# Varying a minibinder against sigma-70 region 2

The target, sigma-70 region 2 from Actinomycetes: MGDLDEAASVFTGVRPRLFGIAYRMLGSASEADGLLQDVWLRWQATDRSVVDNPGAFLATTTTRLAIDELRSARARRETYVGPWLRSRSTPARTRSWVPSAGRRWNSRS

The starting minibinder, 72 residues long: SNNNGFIVTIIVRIPAPEKIEELKAEYEELAELIQEVTDAEITVYIDGETLVIEIKGKDEELMEAIAGALAN

In silico complex, binder last:
Amino acid sequence: MGDLDEAASVFTGVRPRLFGIAYRMLGSASEADGLLQDVWLRWQATDRSVVDNPGAFLATTTTRLAIDELRSARARRETYVGPWLRSRSTPARTRSWVPSAGRRWNSRS
Amino acid sequence: SNNNGFIVTIIVRIPAPEKIEELKAEYEELAELIQEVTDAEITVYIDGETLVIEIKGKDEELMEAIAGALAN
Repeated sequence: MGDLDEAASVFTGVRPRLFGIAYRMLGSASEADGLLQDVWLRWQATDRSVVDNPGAFLATTTTRLAIDELRSARARRETYVGPWLRSRSTPARTRSWVPSAGRRWNSRS
Repeated sequence: SNNNGFIVTIIVRIPAPEKIEELKAEYEELAELIQEVTDAEITVYIDGETLVIEIKGKDEELMEAIAGALAN
């Protein structure tokens, strides 16, 4: 059994679990399927001889890639404006401010 | 898995002897993104030189996956 055949067998065995994670986080079967293609590519590139628990490794990898996708989607949303007029400008970068630190006040004055 | 009425809590501890405030801010951004799309409640705080991430939710399998992703 070749190295890639063994890798494919492991991946196929856990794929339903990975899909569940990706779908729960991305909300789209199409995006979940796309994410799992990226997970498969990473699994192929992994030195699998040092992976003690492939299922846990792949679940973690899937979740990290889903988080990365959520971050990218937010960034696209923040720079995507109307159908036509912002195409010439660099996207505005607002200075990062972490609102959670200042939200403990419930004063309405 | 079915967890009627139970909240699963997972605690991830990340040693951060340097730049722990920057790391905390980074994890707070990740927590915000995850909470937008899951039922997870994620709290990030500093305990000495350790960053602590508490992950709570009803879906144990998903909470474990999130914890694994944030721990690595």

The site lay on target helices, where a hydrophobic patch of I21, M25, I67 and L70 was bordered by arginines. Binder helix 1 brought L33, I34 and V37 to this patch, and helix 2 added L62, A65 and A69. Around them, the binder's E32, E36, D59 and E61 formed salt bridges with target arginines.

Every structure and effect on binding described here came from a computer prediction, with nothing measured. Each design carried two swaps and was compared with the baseline, the best design up to that point. Swap positions always refer to the binder.

## The two binder helices and their surroundings

Design 1 swapped I to W at position 34 and D to Y at position 59. I34 had rested against target I67, while D59, in a loop, had formed a salt bridge with target R24. The result was far inferior by the score, and the binder could not be placed reliably. Tryptophan may have crowded the patch, and tyrosine could not supply the lost charge.

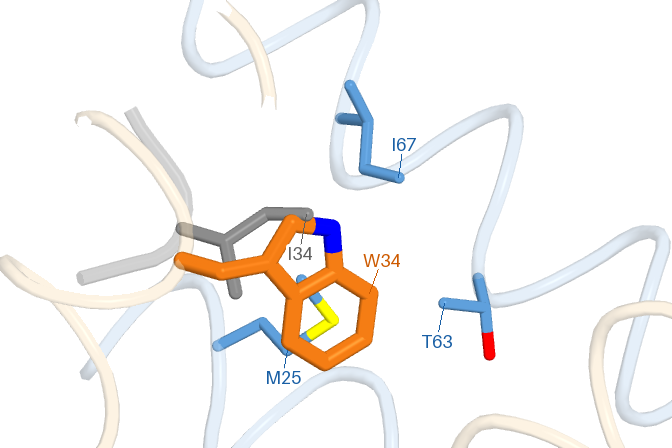
I to W at position 34, overlaid on the baseline pose, with the old side chain gray, the new one orange and target M25, T63 and I67 blue. Throughout, dashed lines are the polar contacts of just the one model drawn; the description keeps to bonds found in a majority of the models.

Design 2 combined E to A at position 36 with A to T at position 69. E36 had paired with target R74, and A69 had sat against target T63 and R64, with a backbone hydrogen bond to the latter. The modelled interface deteriorated sharply, leaving no dependable pose. Either the lost charge or a branched side chain in a tight space could have been responsible.

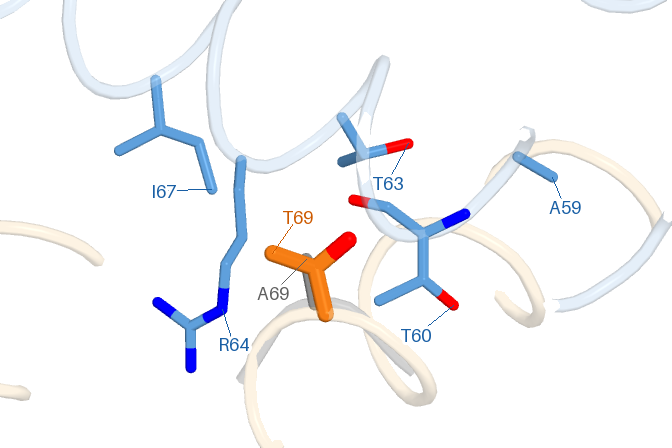
A to T at position 69, overlaid near target A59, T60, T63, R64 and I67.

In design 3, the swaps were A to E at position 25 and M to A at position 63, neither of which had steadily contacted the target. The score was essentially unchanged, and the starting design remained the baseline. Although the binder shifted, both new residues stayed out of the interface, which probably explained the tolerance.

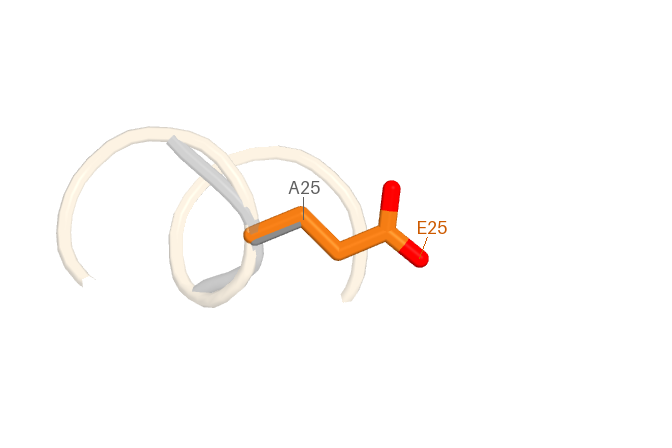
A to E at position 25, with no target residue near enough to draw.

Design 4 changed L to E at position 30 and L to D at position 70. Both leucines had grazed target I67, and L30 had also brushed target R71. This design was superior by the score and became the baseline. In a different pose, E30 lay against target I67 and formed salt bridges with R71 and R104, while D70 only skimmed target N53, A56 and R108. The new charge pairs were a plausible cause, though neither swap was tested alone.

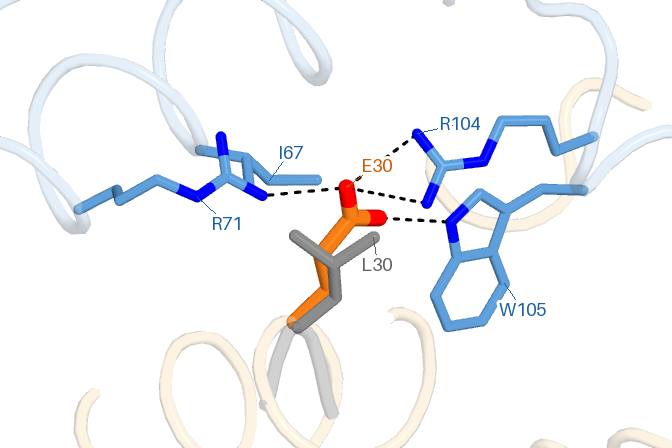
L to E at position 30, with target I67, R71, R104 and W105.

## Strand 1 and the helical face

Design 5 swapped R to N at position 13 and V to Y at position 37. R13 had lightly touched target S107, whereas V37 had nestled against target M25 and L70. A large deterioration of the modelled interface followed, with no trustworthy placement. A tyrosine ring may have been too big for the space valine filled.

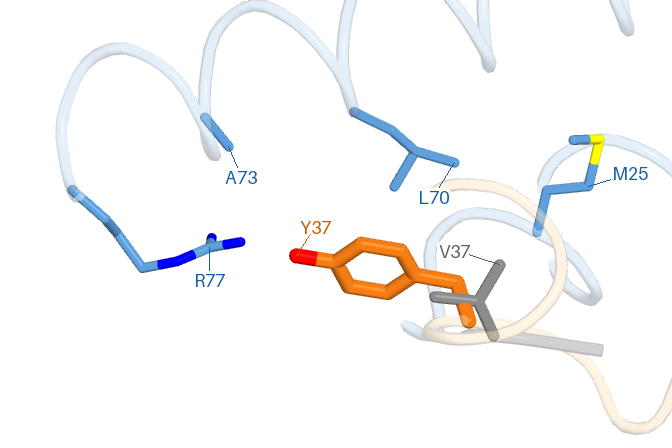
V to Y at position 37, overlaid near target M25, L70, A73 and R77.

Design 6 paired I to T at position 11 with I to L at position 34. I11 had brushed target S107, R108 and S109, and I34 had still met target I67. By the score it was far inferior, and its pose was uncertain. Leucine matches isoleucine in size but branches differently, so shape may have mattered, as might a more polar strand.

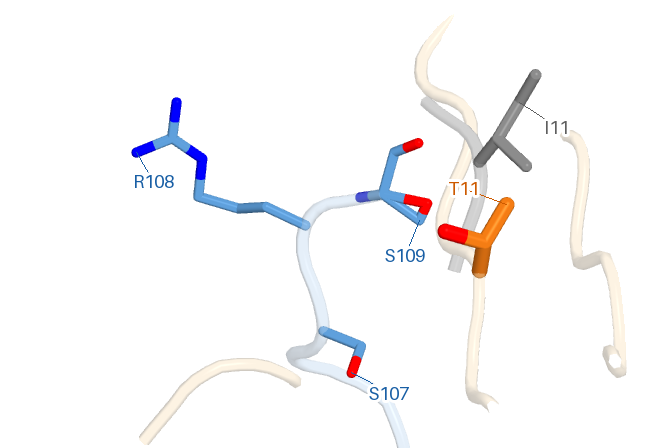
I to T at position 11, overlaid near target S107, R108 and S109.

Design 7 introduced I to E at position 14 and A to Q at position 67. I14 had made no lasting target contact, and A67 only a faint one with target N106. The modelled interface deteriorated greatly, and no reliable pose emerged. The contacts did not explain this, although a charge at position 14 might have disturbed the binder's fold.

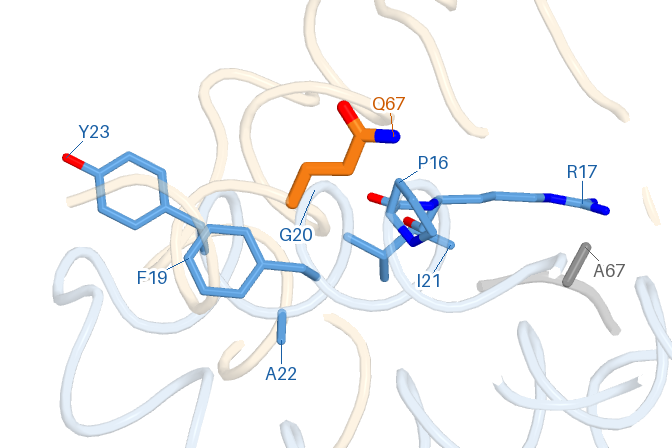
A to Q at position 67, overlaid near target P16 through Y23.

## The charged rim and its neighbours

Design 8 changed Y to K at position 27 and E to L at position 30. Y27 had grazed target R104, while E30 had touched target I67 and paired with R71 and R104. It proved far inferior by the score and could not be positioned with confidence. Removing an acid while adding a base probably suited the arginine-rich surface poorly.

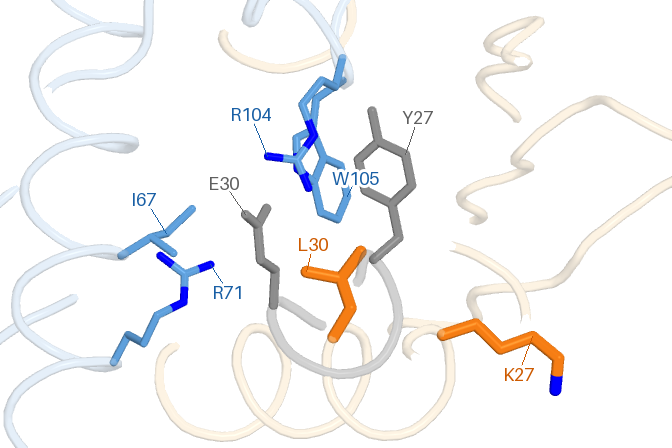
Y to K at position 27 and E to L at position 30, overlaid near target I67, R71, R104 and W105.

Design 9 swapped E to W at both positions 29 and 61. E29 had formed a salt bridge with target R71, and E61 with target R17 and R24. The modelled interface deteriorated markedly. In a shifted pose, W29 leaned on target R74, and W61 covered target R17, I21, G55 and A59. Binder A69 gained target R64, but L62 lost target M25. The added bulk apparently could not replace charge pairing.

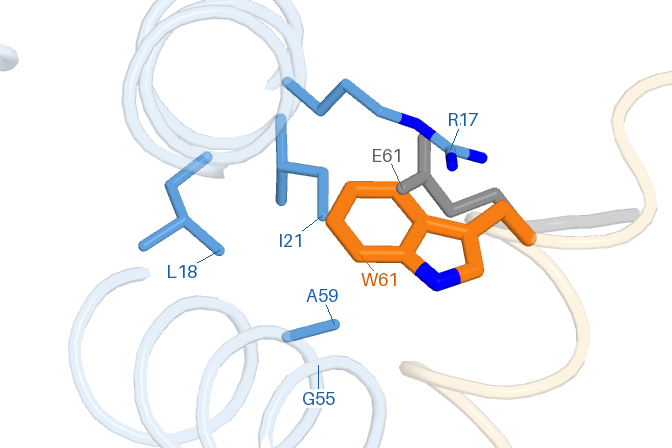
E to W at position 61, with target R17, L18, I21, G55 and A59.

Design 10 carried I to V at position 14 and D to N at position 59. Only D59 had held a steady contact, its salt bridge to target R24. The design was far inferior by the score, with no credible pose. Asparagine keeps roughly the shape of aspartate without its charge, so the lost bridge was a likely cause, though the strand swap could have contributed.

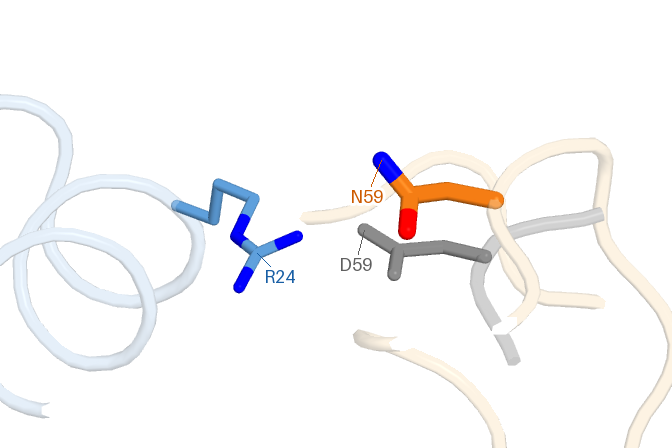
D to N at position 59, overlaid near target R24.

Design 11 swapped N to P at position 3 and D to L at position 70, restoring the starting leucine. N3 had lacked steady target contacts, and D70 had skimmed target N53, A56 and R108. The modelled interface improved, making this the baseline. Neither new residue engaged the target, so the effect was probably indirect. As the pose shifted, binder A69 met target R64, and E30 paired with that arginine while nearing the like-charged target D68. Binder E61 lost its bridge to target R24, and L62 left target M25.

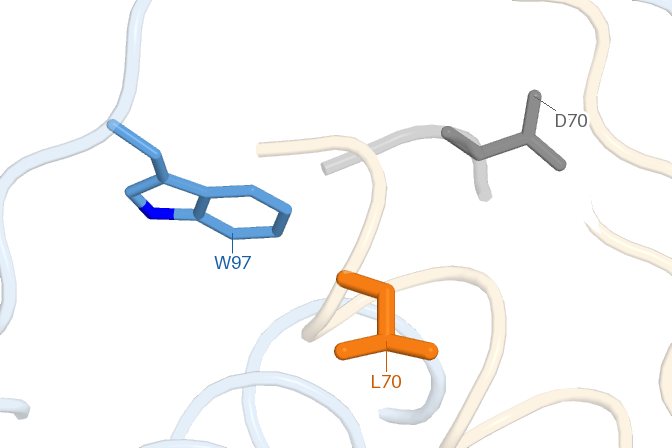
D to L at position 70, with target W97.

Design 12 combined E to L at position 30 with E to I at position 32. E30 had paired with target R64 beside I67 and D68, and E32 with target R74. The combination was far inferior by the score and gave no dependable placement. Losing both acids probably outweighed any relief from repulsion by target D68.

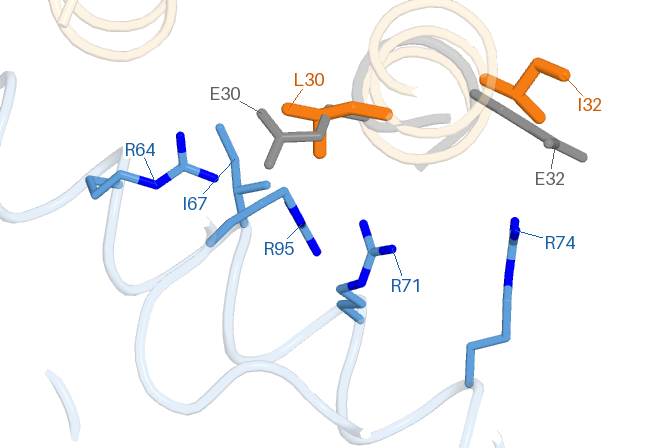
E to L at position 30 and E to I at position 32, overlaid near target R64, I67, R71, R74 and R95.

In design 13, E to L at position 30 came with L to F at position 62. E30 had bridged to target R64, and L62 had lain against target I21 and R24. The modelled interface deteriorated steeply. After a shift, L30 rested on target R71, and F62 reached target I21, R24 and M25. The missing charge or the larger ring may have cost more than the extra contact offered.

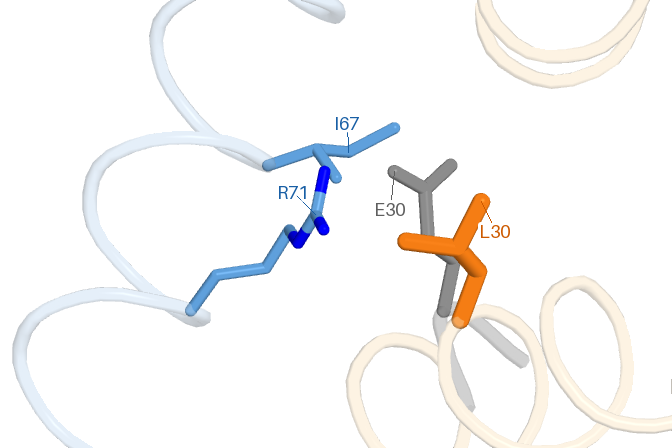
E to L at position 30, with target I67 and R71.

Design 14 swapped I to T at position 11 and E to P at position 30. I11 had brushed target G102, R103 and R104, while E30 had contacted target R64 and I67. The score stayed about level, so the baseline was kept. The binder shifted, leaving T11 without a steady partner and P30 just grazing target I67 and R71. Glutamate was therefore not indispensable here, though the contacts did not explain why proline was tolerated. The tolerance of T11 also cast suspicion on L34 in design 6.

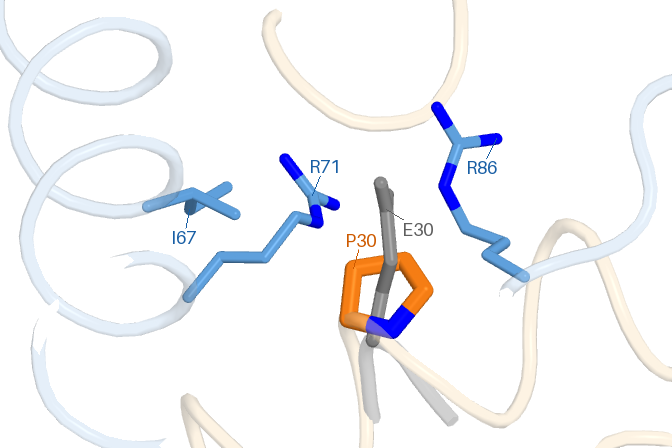
E to P at position 30, with target I67, R71 and R86.

## The hydrophobic patch, helix 2 and the loops

Design 15 changed V to N at position 37 and E to L at position 61. V37 had covered target M25 and L70, and E61 had paired with target R17. It was inferior by the score. In the shifted pose, N37 kept only target L70, binder T38 took over target M25, and L61 scarcely reached target R17. Both swaps plausibly mismatched their surroundings, with T38 perhaps softening the loss.

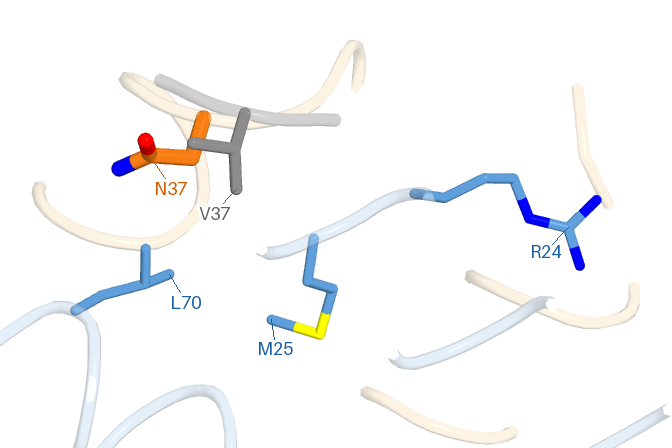
V to N at position 37, with target R24, M25 and L70.

Design 16 brought D to S at position 59 and A to I at position 67. D59 had bridged to target R24, and A67 had sat against target W105. The modelled interface deteriorated severely, leaving the pose unresolved. The lost charge was again a suspect, as was extra bulk at position 67.

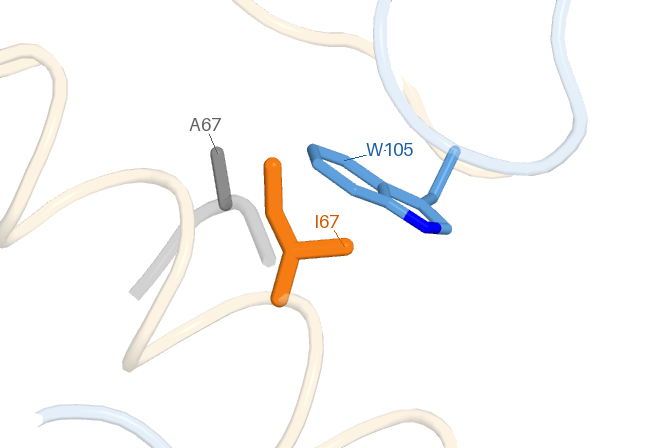
A to I at position 67, with target W105.

Design 17 swapped A to H at position 69 and L to Y at position 70. A69 had fitted against target T63 and R64, while binder L70 had no steady partner. By the score, this was far inferior. H69 touched target R64 and I67 without the backbone hydrogen bond, and Y70 stayed unengaged. Binder E30 moved away from target R64 and D68, and L62 traded target I21 for M25. Histidine may have pushed the helix out of its close fit.

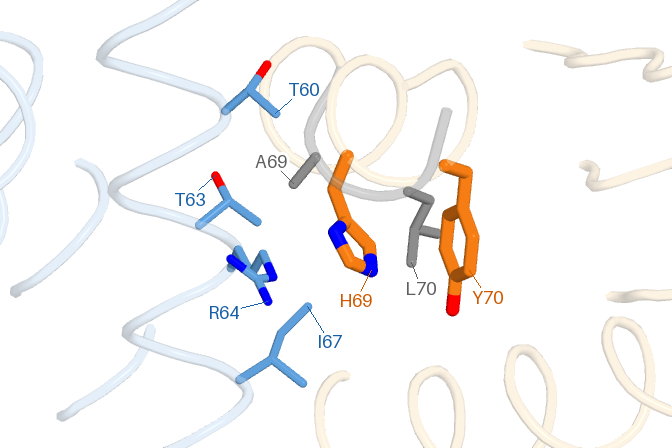
A to H at position 69 and L to Y at position 70, with target T60, T63, R64 and I67.

Design 18 joined E to N at position 26 with L to P at position 33. E26 had lain outside the interface, whereas L33 had spanned target L70, R71 and R74. The modelled interface deteriorated greatly. N26 made no steady contact, P33 retained only target L70, and the contacts of helix 2 rearranged. Proline probably removed useful packing and may have distorted helix 1.

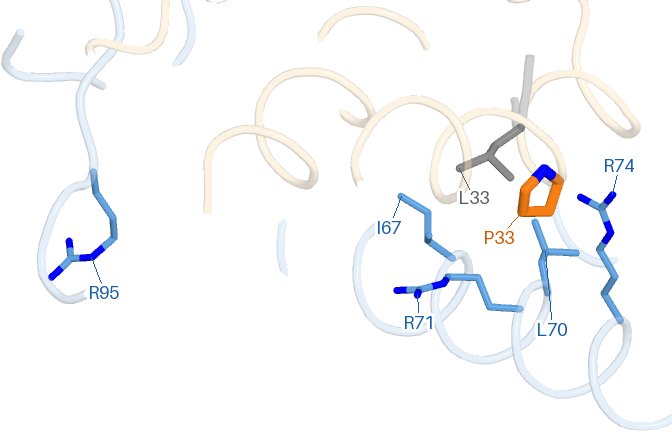
L to P at position 33, with target I67, L70, R71, R74 and R95.

Design 19 swapped I to P at position 7 and A to I at position 40, both in loops. I7 had grazed target S107, and A40 had lacked a steady contact. The design was superior by the score and became the baseline. Neither new residue held the target, but the pose shifted so that binder E61 regained its bridge to target R24 and L62 regained target M25. Altered loop geometry may have seated the helices better.

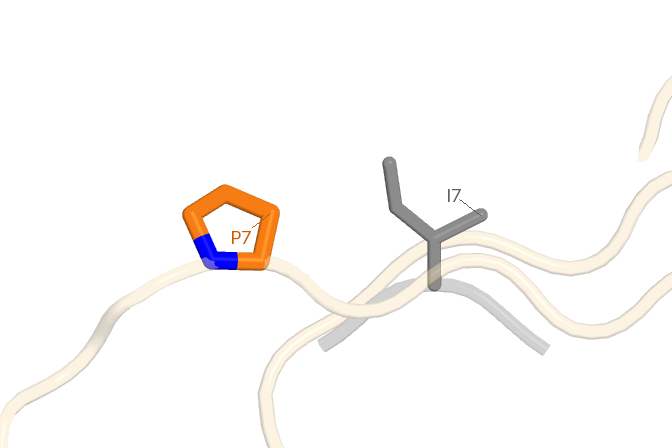
I to P at position 7, with no target residue near enough to draw.

## The interface as a whole

Design 19 was the best overall: SNPNGFPVTIIVRIPAPEKIEELKAEYEEEAELIQEVTDIEITVYIDGETLVIEIKGKDEELMEAIAGALAN

It carried N to P at position 3, I to P at position 7, L to E at position 30 and A to I at position 40. It was far superior to the start by the score, and its interface was predicted with confidence.

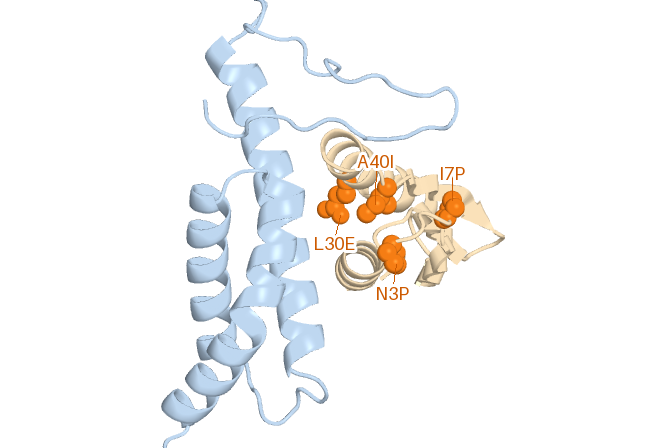
The final complex, with the target pale blue, the binder pale orange and side chains that differ from the start as orange spheres.

The predictions favored a centre of modestly sized hydrophobic side chains. Binder L33, I34 and V37 covered target M25, I67 and L70, while binder L62 met target I21, R24 and M25. Binder A65, I66 and a small A69 lay against target T63. Around this centre, the predictions favored acids facing the target's arginines: E29 and E30 toward R71, E30 also toward R64, E32 and E36 toward R74, D59 toward R24, and E61 toward R17 and R24.

Because swaps came in pairs, the lessons for single positions remained inferences. The predictions argued against larger side chains at 34, 37, 62, 67 and 69, proline at 33, and removing the rim acids, particularly D59. Position 30 was a partial exception, tolerating proline although every return to leucine fared badly. Positions outside the interface were also worth varying, since two improvements in predicted binding came with new residues that made no steady target contact.